User: An aspartate on a helix of NrdR, a bacterial transcriptional repressor, lies under the middle of a docked nanobody, and I want to know what makes a binder better there.
The target's sequence: MKCPFCGHPEDRVVDSRVGREGEFIRRRRECLKCRRRYTTYEYIEDVLPMVVKRDGRREPFDRQKLRSSILKACEKRSVGVQAVDDVVADIEQRLHDRAEKEISSLELGDLVMEHLQKLDQVAYVRFASVYRQFKDISQFMDEVKGLLKEGEKPKGGAKPAAVAAAKPIVKK
The starting nanobody: QVQLVESGGGLVQAGGSLRLSCAASGFTVSKYSMYWYRQAPGKEREWVAAILKFFGWIEYADSVKGRFTISRDNAKNTVYLQMNSLKPEDTAVYYCYVYKDGSYWGQGTQVTVSA

Structure prediction before any mutation:
Amino acid sequence: MKCPFCGHPEDRVVDSRVGREGEFIRRRRECLKCRRRYTTYEYIEDVLPMVVKRDGRREPFDRQKLRSSILKACEKRSVGVQAVDDVVADIEQRLHDRAEKEISSLELGDLVMEHLQKLDQVAYVRFASVYRQFKDISQFMDEVKGLLKEGEKPKGGAKPAAVAAAKPIVKK
Amino acid sequence: QVQLVESGGGLVQAGGSLRLSCAASGFTVSKYSMYWYRQAPGKEREWVAAILKFFGWIEYADSVKGRFTISRDNAKNTVYLQMNSLKPEDTAVYYCYVYKDGSYWGQGTQVTVSA
């Protein structure tokens, strides 16, 4: 590492300590030329994937944009802010665990819909209608009817919308 | 064990057609969103088409819309990509992809479109 005092590129590490809960490594370094000591901190780079839009454009992942979209879908629903924040955190964790440097906007939307389907079926449909850009009101109404039919089955927490699992959209 | 095996790639002239297959094992394709990606030499991997577990919704990248058709055969546990009106720009390795309990990629099938 370049010495901050004399600019010499070589040093030796004289001490290393793991920071709080393993979040970083603190290293004490000694310049091999001027012999002055300085401290460096090593953190895991927090690099989220780029989002690739349908037209091929790439944009950085935006946590606040994702959160706002989920909150909008949950408007006037019995869904607490903490539940929304838990969804965002889980999605971020899955993005961090990816080996890929990019995610399509559709795959990202699929992750969101997976969580919303378990959380609140109306919020799920509202998110889907905006994110999927339905071209036909009949198509949208068919999706809603499918969810209501599944929601009228047994009580018992979040279940996938089984009615729609294999059914193609009205227009093939 | 999740496996994805692509087939049906090859050399075709511009304007021609190919049908790709993705045979899946270790899971039921109708219960998961299935994706086609492609990677041209020296470029980033890009999304091409998807058939989602949610209502069987189908989506395409703008560059292939109207030319490519994704479908699945649940009895064969297989996803297809019918590629029509092929262009030299469609030359790439095509990959099948699923996220289940992690990311799973097929080994890919080469598609080469000559001018």
What touches that aspartate at the outset?

Advisor: It is the target's Asp110, and three binder residues reach it. Ser33 and Tyr35, both in CDR1, hydrogen-bond to it, and Phe54 in CDR2 packs against it. Numbering simply runs along each chain. The structures and the rankings are both model predictions, so experiments could show different binding effects.

User: The first candidate makes three CDR2 edits: phenylalanine 55 to alanine, glycine 56 to threonine and tryptophan 57 to leucine. Phe55 packs on the target's Tyr124 and Glu143, Gly56 has no steady contact, and Trp57 covers Met113, Ala128, Arg132, Phe134 and Glu143. How does it fare?

Advisor: It underperforms the starting design in silico by a wide margin, so the start remains the current lead. The model finds no dependable way to dock it, which leaves no new contacts to read. Lost aromatic surface at 55 and 57 may contribute, but the three edits can't be separated.

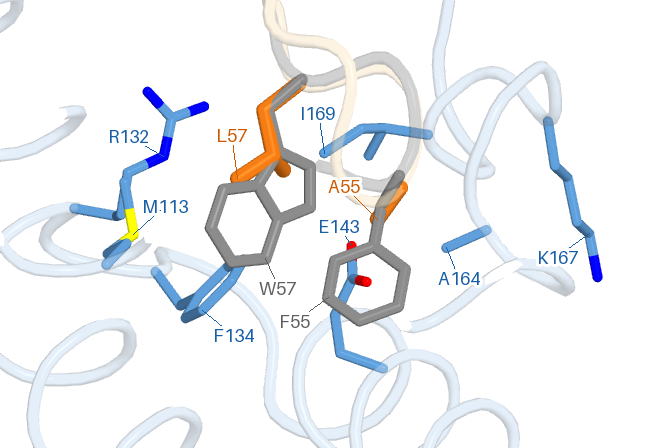
Tryptophan 57 to leucine and phenylalanine 55 to alanine, laid onto the earlier pose, with the old side chains gray, the new ones orange and target residues including Met113, Arg132, Phe134 and Glu143 blue. Each close-up shows one of several predicted models, with close polar atoms joined by dashes; a bond that most other predictions lack is treated as absent in the text.

User: What about phenylalanine 55 to leucine with tyrosine 97 to phenylalanine? Tyr97, in CDR3, hydrogen-bonds to the target's Arg98 and Glu107 and packs on Glu107.

Advisor: That is a large predicted loss against the current lead, which stays unchanged. Again no reliable docked arrangement emerges. Leucine is greasy but not aromatic, and phenylalanine lacks the hydroxyl that lets Tyr97 hydrogen-bond. Either change could plausibly hurt, and the pair doesn't say which does.

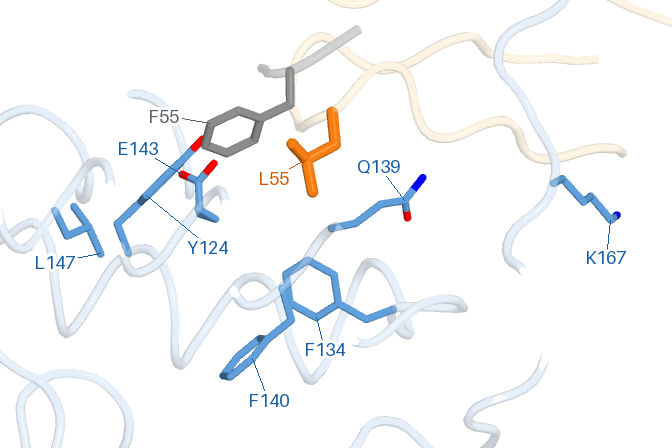
Phenylalanine 55 to leucine, near the target's Tyr124, Phe134, Phe140 and Glu143.

User: Next come lysine 53 to arginine in CDR2 and serine 103 to lysine in CDR3. Lys53 only grazes the target's Glu114, and Ser103 is just within reach of Arg98 and Glu100.

Advisor: This candidate outperforms the start in silico and becomes the current lead, with both edits carried forward. Arg53 now forms salt bridges with Asp110 and Glu114, and Lys103 forms one with Glu100. The likely reason is charge: positive side chains meet an acidic stretch of the target. The gain comes even though Tyr35 gives up its hydrogen bond to Asp110.

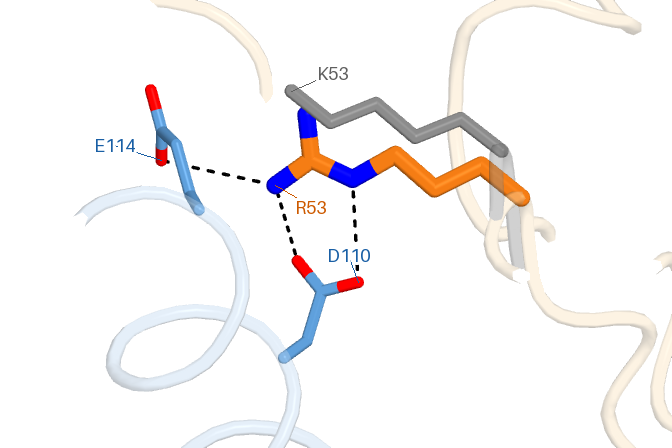
Lysine 53 to arginine, beside the target's Asp110 and Glu114.

User: Now two CDR2 edits between greasy residues: leucine 52 to methionine and isoleucine 58 to leucine. In the current lead Leu52 has no steady contact, and Ile58 lightly touches the target's Arg132.

Advisor: There is a predicted gain, so Met52 and Leu58 both join the current lead. The new contacts are modest: Met52 brushes Leu106 and Asp110, while the backbone of residue 58 hydrogen-bonds to Arg132. They hardly account for the improvement, and its cause stays open.

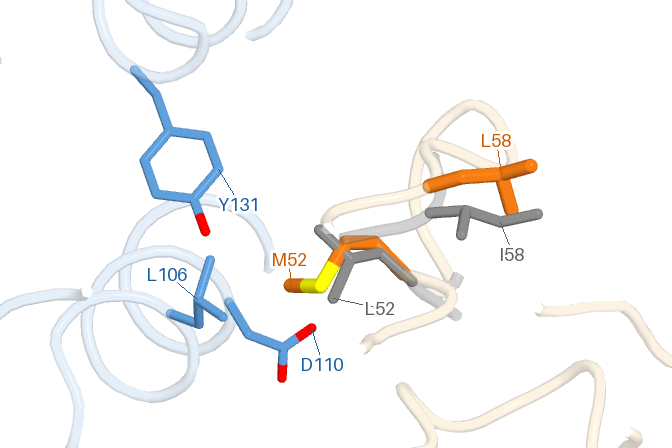
Isoleucine 58 to leucine and leucine 52 to methionine, with the target's Leu106, Asp110 and Tyr131.

User: Then phenylalanine 54 to histidine and lysine 103 to tryptophan. Phe54 packs on the target's Asp110, Met113, Glu114 and Tyr124, while Lys103 holds its salt bridge with Glu100.

Advisor: The candidate underperforms the current lead in silico, and neither edit is kept. The whole pose shifts. His54 hydrogen-bonds to Asp110 and Tyr124, whereas Trp103 moves to Arg94, Arg98 and Leu111. Tryptophan has no charge to offer Glu100, which may be part of the cost, though binder Arg45 picks up a salt bridge there. The histidine can't be judged from this pairing.

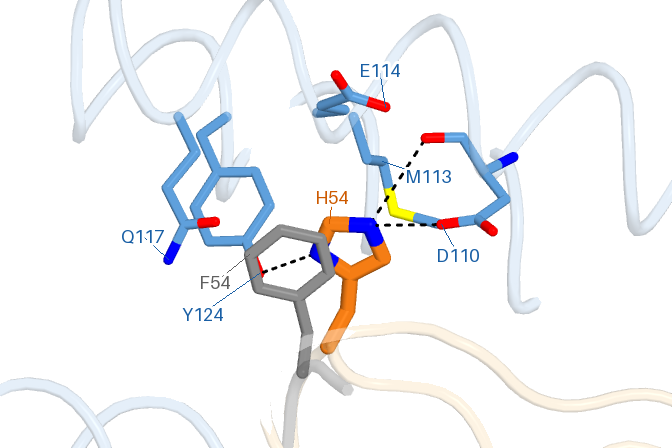
Phenylalanine 54 to histidine, with the old binder laid onto the new pose, near the target's Asp110, Met113, Glu114 and Tyr124.

User: What if CDR1 changes, with serine 33 to alanine and tyrosine 35 to asparagine? Ser33 hydrogen-bonds to the target's Asp110, and Tyr35 packs on Leu106 and Glu107.

Advisor: The predicted loss is large, and the current lead keeps both residues. No trustworthy pose comes back. Alanine can't make the serine's side-chain hydrogen bond, and asparagine has no ring to lay on Leu106, so either edit might be responsible.

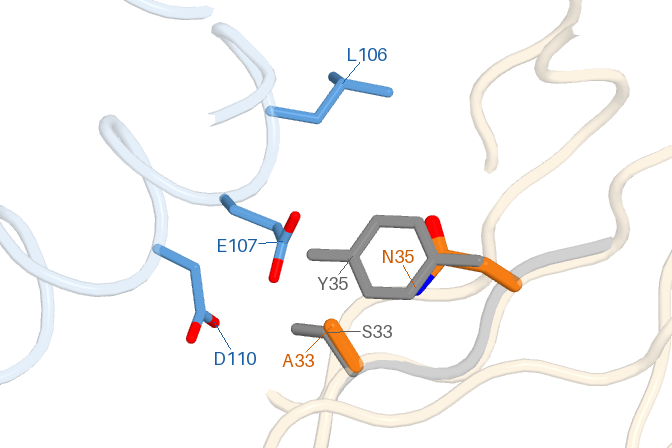
Tyrosine 35 to asparagine and serine 33 to alanine, laid onto the earlier pose, by the target's Leu106, Glu107 and Asp110.

User: Phenylalanine 54 to histidine returns, now with tryptophan 57 to isoleucine and glutamate 59 to glutamine. Trp57 currently packs on the target's Ala128, Tyr131 and Arg132, and Glu59 has salt bridges with Arg54 and Arg132.

Advisor: This one outperforms the current lead in silico and replaces it, with all three edits carried forward. His54 hydrogen-bonds to Asp110, including its backbone, and to Tyr124. Ile57 nestles among Met113, Ala128, Tyr131 and Phe134. Gln59 gives up charge but hydrogen-bonds to Arg54 and the backbone of Tyr131, and Met52 now packs on Leu106, Asp110 and Met113. A plausible reading is that polar and greasy side chains each meet a matching surface, but the credit belongs to the trio.

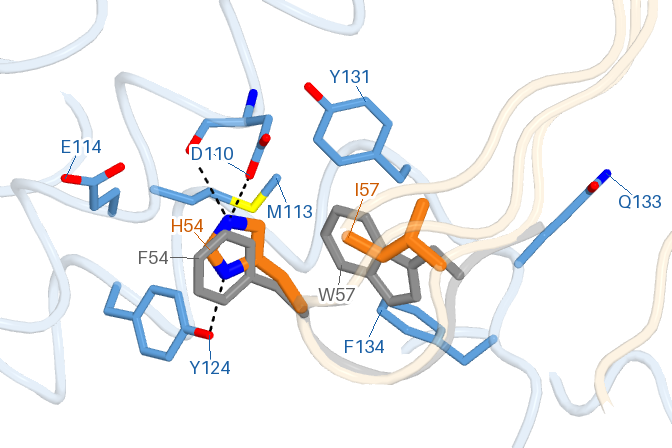
Phenylalanine 54 to histidine and tryptophan 57 to isoleucine, with the old binder laid onto the new pose, near the target's Asp110, Tyr124, Tyr131 and Phe134.

User: Does glutamine 59 to arginine help, alongside tyrosine 97 to leucine? Gln59 has the contacts you just described, and Tyr97 hydrogen-bonds to and packs on the target's Glu107.

Advisor: No, it brings a large predicted loss, and the current lead stands. The model can't place this version convincingly. Arginine would put a positive charge near the target's Arg54, and leucine can't hydrogen-bond to Glu107 through its side chain. Both are reasonable suspects.

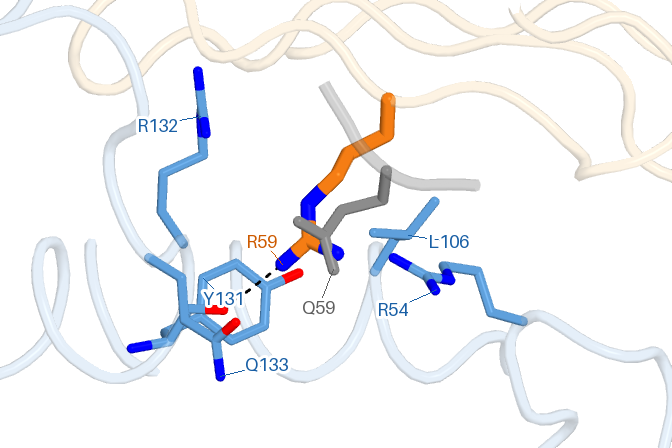
Glutamine 59 to arginine, near the target's Arg54, Leu106 and Tyr131.

User: Phenylalanine 55 to threonine comes with leucine 58 to tyrosine. Phe55 now packs on the target's Tyr124, Ala128, Phe134, Phe140 and Glu143. Leu58 packs on Gln133, Phe134 and Lys135, and its backbone bonds to that of Gln133.

Advisor: The candidate falls far behind the current lead in silico, so both residues stay as they were. Its docking is unresolved, with no contacts to compare. Threonine is small and partly polar, a poor substitute for a ring among Tyr124, Phe134 and Phe140, but the tyrosine may matter too.

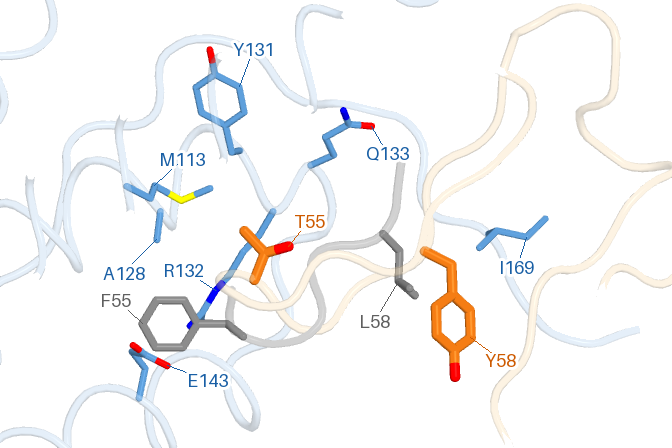
Phenylalanine 55 to threonine and leucine 58 to tyrosine, with target residues including Met113, Ala128, Tyr131 and Gln133.

User: Consider methionine 34 to isoleucine, glutamine 59 to glutamate and lysine 103 to serine. Met34, in CDR1, has no steady contact, Gln59 bonds to the target's Arg54 and Tyr131, and Lys103 pairs with Glu100.

Advisor: It underperforms by a large margin in silico, and the current lead is unchanged. Residue 34 still touches nothing. Glu59 regains a salt bridge with Arg54 but loses the bond to Tyr131's backbone, and Ser103 keeps only a hydrogen bond to Glu100. Arg53 also loses its salt bridge with Asp110. Weaker charge pairing may contribute, yet these contacts don't fully explain so big a drop.

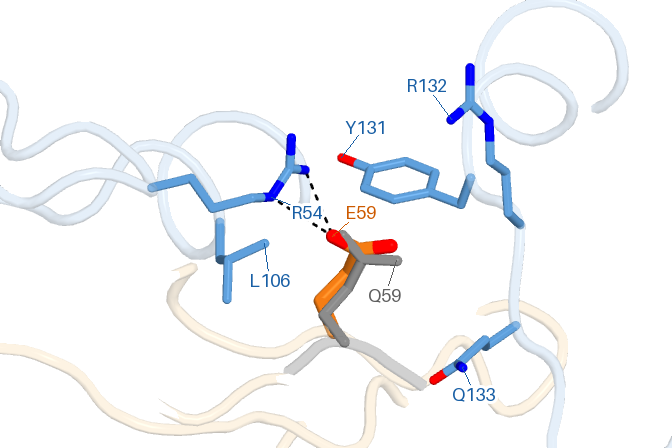
Glutamine 59 to glutamate, near the target's Arg54, Leu106 and Tyr131.

User: How about tyrosine 35 to valine and isoleucine 57 to glutamate? Tyr35 packs on the target's Leu106 and Glu107, and Ile57 on Met113, Ala128, Tyr131 and Phe134.

Advisor: Another large predicted loss, so neither edit enters the current lead. The pose moves, Val35 makes no steady contact, and Glu57 finds a salt bridge with Arg132 while keeping only Phe134 from its old neighbors. One new charge pair probably doesn't repay the greasy contacts given up.

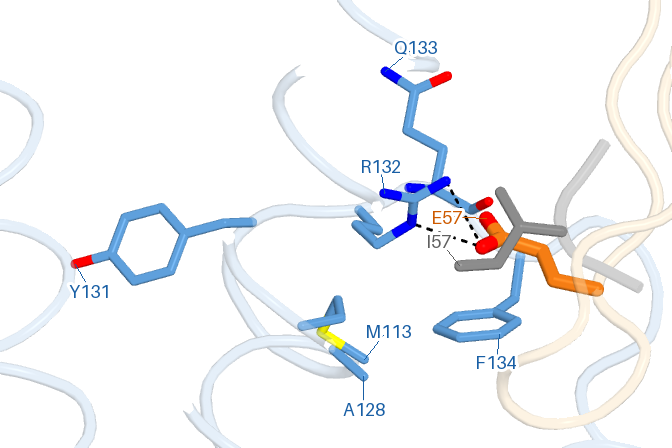
Isoleucine 57 to glutamate, among the target's Met113, Ala128, Tyr131, Arg132 and Phe134.

User: Next, arginine 53 to lysine, isoleucine 57 to tryptophan and leucine 58 to isoleucine. Arg53 holds salt bridges with the target's Asp110 and Glu114, while Ile57 and Leu58 pack as before.

Advisor: The current lead survives this as well, since the candidate is far worse in silico. The pose shifts, Lys53 barely reaches the two acids, Trp57 keeps Ala128 but loses Met113, Tyr131 and Phe134, and Ile58 has no steady contact. The loss fits the thinner contact at all three positions, without singling one out.

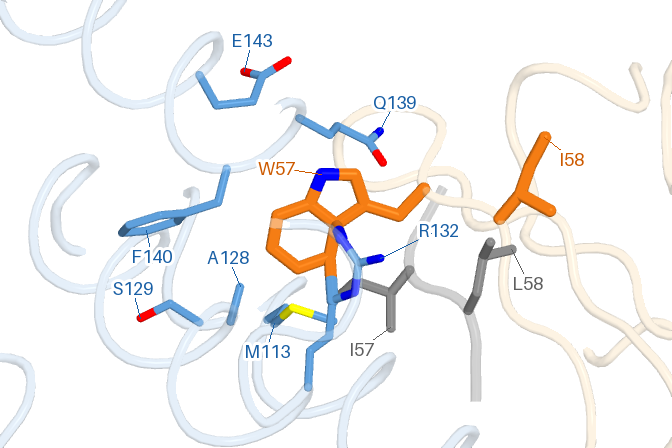
Isoleucine 57 to tryptophan and leucine 58 to isoleucine, near the target's Met113, Ala128, Arg132 and Phe140.

User: And methionine 52 to glutamate with lysine 103 to arginine? Met52 packs on the target's Leu106, Asp110 and Met113, and Lys103 pairs with Glu100.

Advisor: A large predicted loss follows, and the current lead holds on to Met52 and Lys103. No pose can be trusted. Arginine keeps the positive charge at 103, so the likelier problem is a negative glutamate placed near Asp110, though that remains an inference.

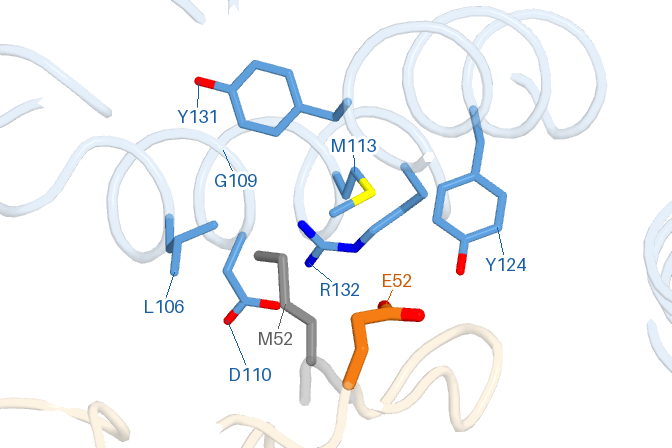
Methionine 52 to glutamate, beside the target's Leu106, Asp110 and Met113.

User: Tyrosine 35 to lysine, isoleucine 51 to asparagine and isoleucine 57 to tryptophan come together next. Ile51, in CDR2, packs on the target's Lys135, and Tyr35 and Ile57 have their usual partners.

Advisor: This trio underperforms the current lead heavily in silico and is dropped. The model doesn't commit to a binding arrangement. Lysine brings no aromatic ring to Leu106 and asparagine is more polar than isoleucine, but the blame can't be divided.

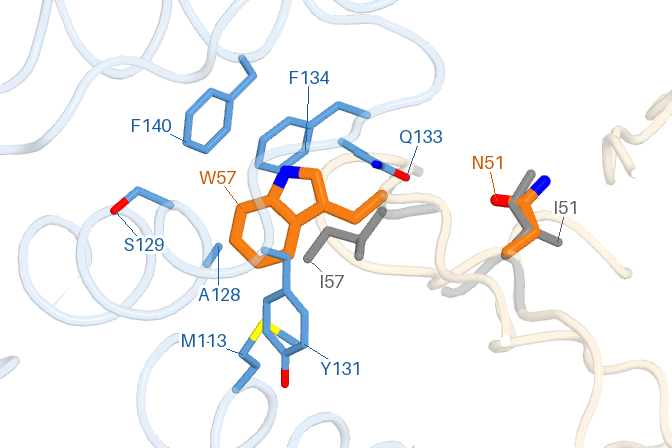
Isoleucine 57 to tryptophan and isoleucine 51 to asparagine, laid onto the earlier pose, near the target's Met113, Ala128, Tyr131 and Phe134.

User: What of phenylalanine 55 to aspartate, glutamine 59 to serine and tyrosine 99 to phenylalanine? Phe55 sits among the target's aromatics, Gln59 bonds to Arg54 and Tyr131, and Tyr99, in CDR3, packs on Arg98.

Advisor: The result is a large predicted loss, leaving the current lead intact. Docking is again uncertain. Aspartate would bring a negative charge into a largely aromatic patch that also holds Glu143, which makes it a strong suspect, though not a proven one.

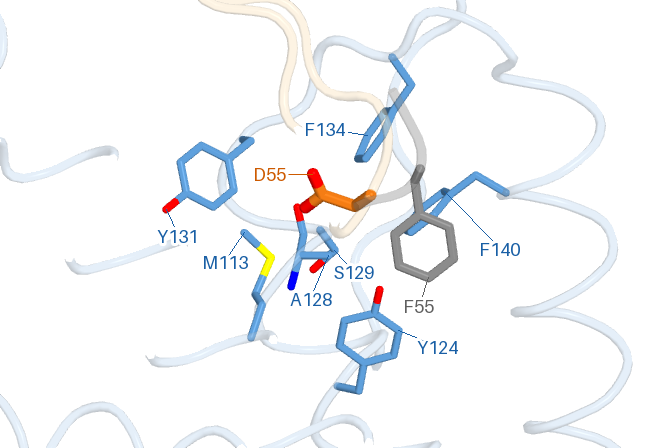
Phenylalanine 55 to aspartate, laid onto the earlier pose, near the target's Tyr124, Ala128, Phe134 and Phe140.

User: And serine 33 to glycine with phenylalanine 55 to asparagine? Ser33 now only skims the target's Asp110, while Phe55 keeps its aromatic neighbors.

Advisor: It too is far worse than the current lead in silico, and neither edit is adopted. No clear pose results. With Ser33 contributing so little here, losing the ring at 55 is the likelier cause, since asparagine is polar and smaller.

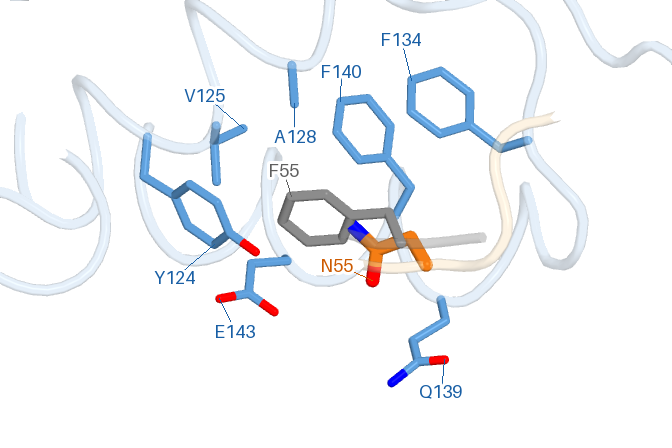
Phenylalanine 55 to asparagine, laid onto the earlier pose, near the target's Tyr124, Phe134, Phe140 and Glu143.

User: Which design comes out on top, then?

Advisor: The best is the lead that took histidine 54, isoleucine 57 and glutamine 59, on top of arginine 53, lysine 103, methionine 52 and leucine 58. Against the start it shows a large predicted gain, with a confidently modelled interface.
The final sequence: QVQLVESGGGLVQAGGSLRLSCAASGFTVSKYSMYWYRQAPGKEREWVAAIMRHFGILQYADSVKGRFTISRDNAKNTVYLQMNSLKPEDTAVYYCYVYKDGKYWGQGTQVTVSA

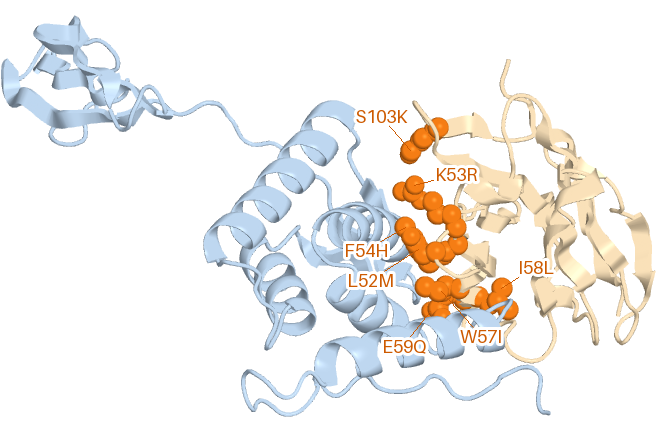
The whole final complex, with the target pale blue, the binder pale orange and the side chains that differ from the start as orange spheres.

User: So what does this target want from a binder?

Advisor: The predictions favor a CDR2 that carries most of the interface. Position 55 wants phenylalanine for the patch around Tyr124, Phe134 and Phe140: alanine, leucine, threonine, aspartate and asparagine all appear in candidates that lose heavily, though always with other edits. Position 57 favors isoleucine, and glutamate looks unsuitable. Tryptophan served there in earlier leads, but its return came with losses. Methionine at 52 and leucine at 58 add greasy contact.

Around the acids, arginine 53 suits Asp110 and Glu114, and lysine 103 suits Glu100. Histidine 54 can bond to Asp110 and Tyr124, but it appears in both a losing and a winning candidate, so its own worth is unsettled. Glutamine at 59 serves Arg54 and Tyr131.

Outside CDR2, the predictions favor keeping tyrosine at 35 and 97, beside Glu107. What to avoid is negative charge near Asp110 or in the greasy patch, and small or polar replacements for Phe55. No edit was tested alone, so these are preferences rather than proven rules.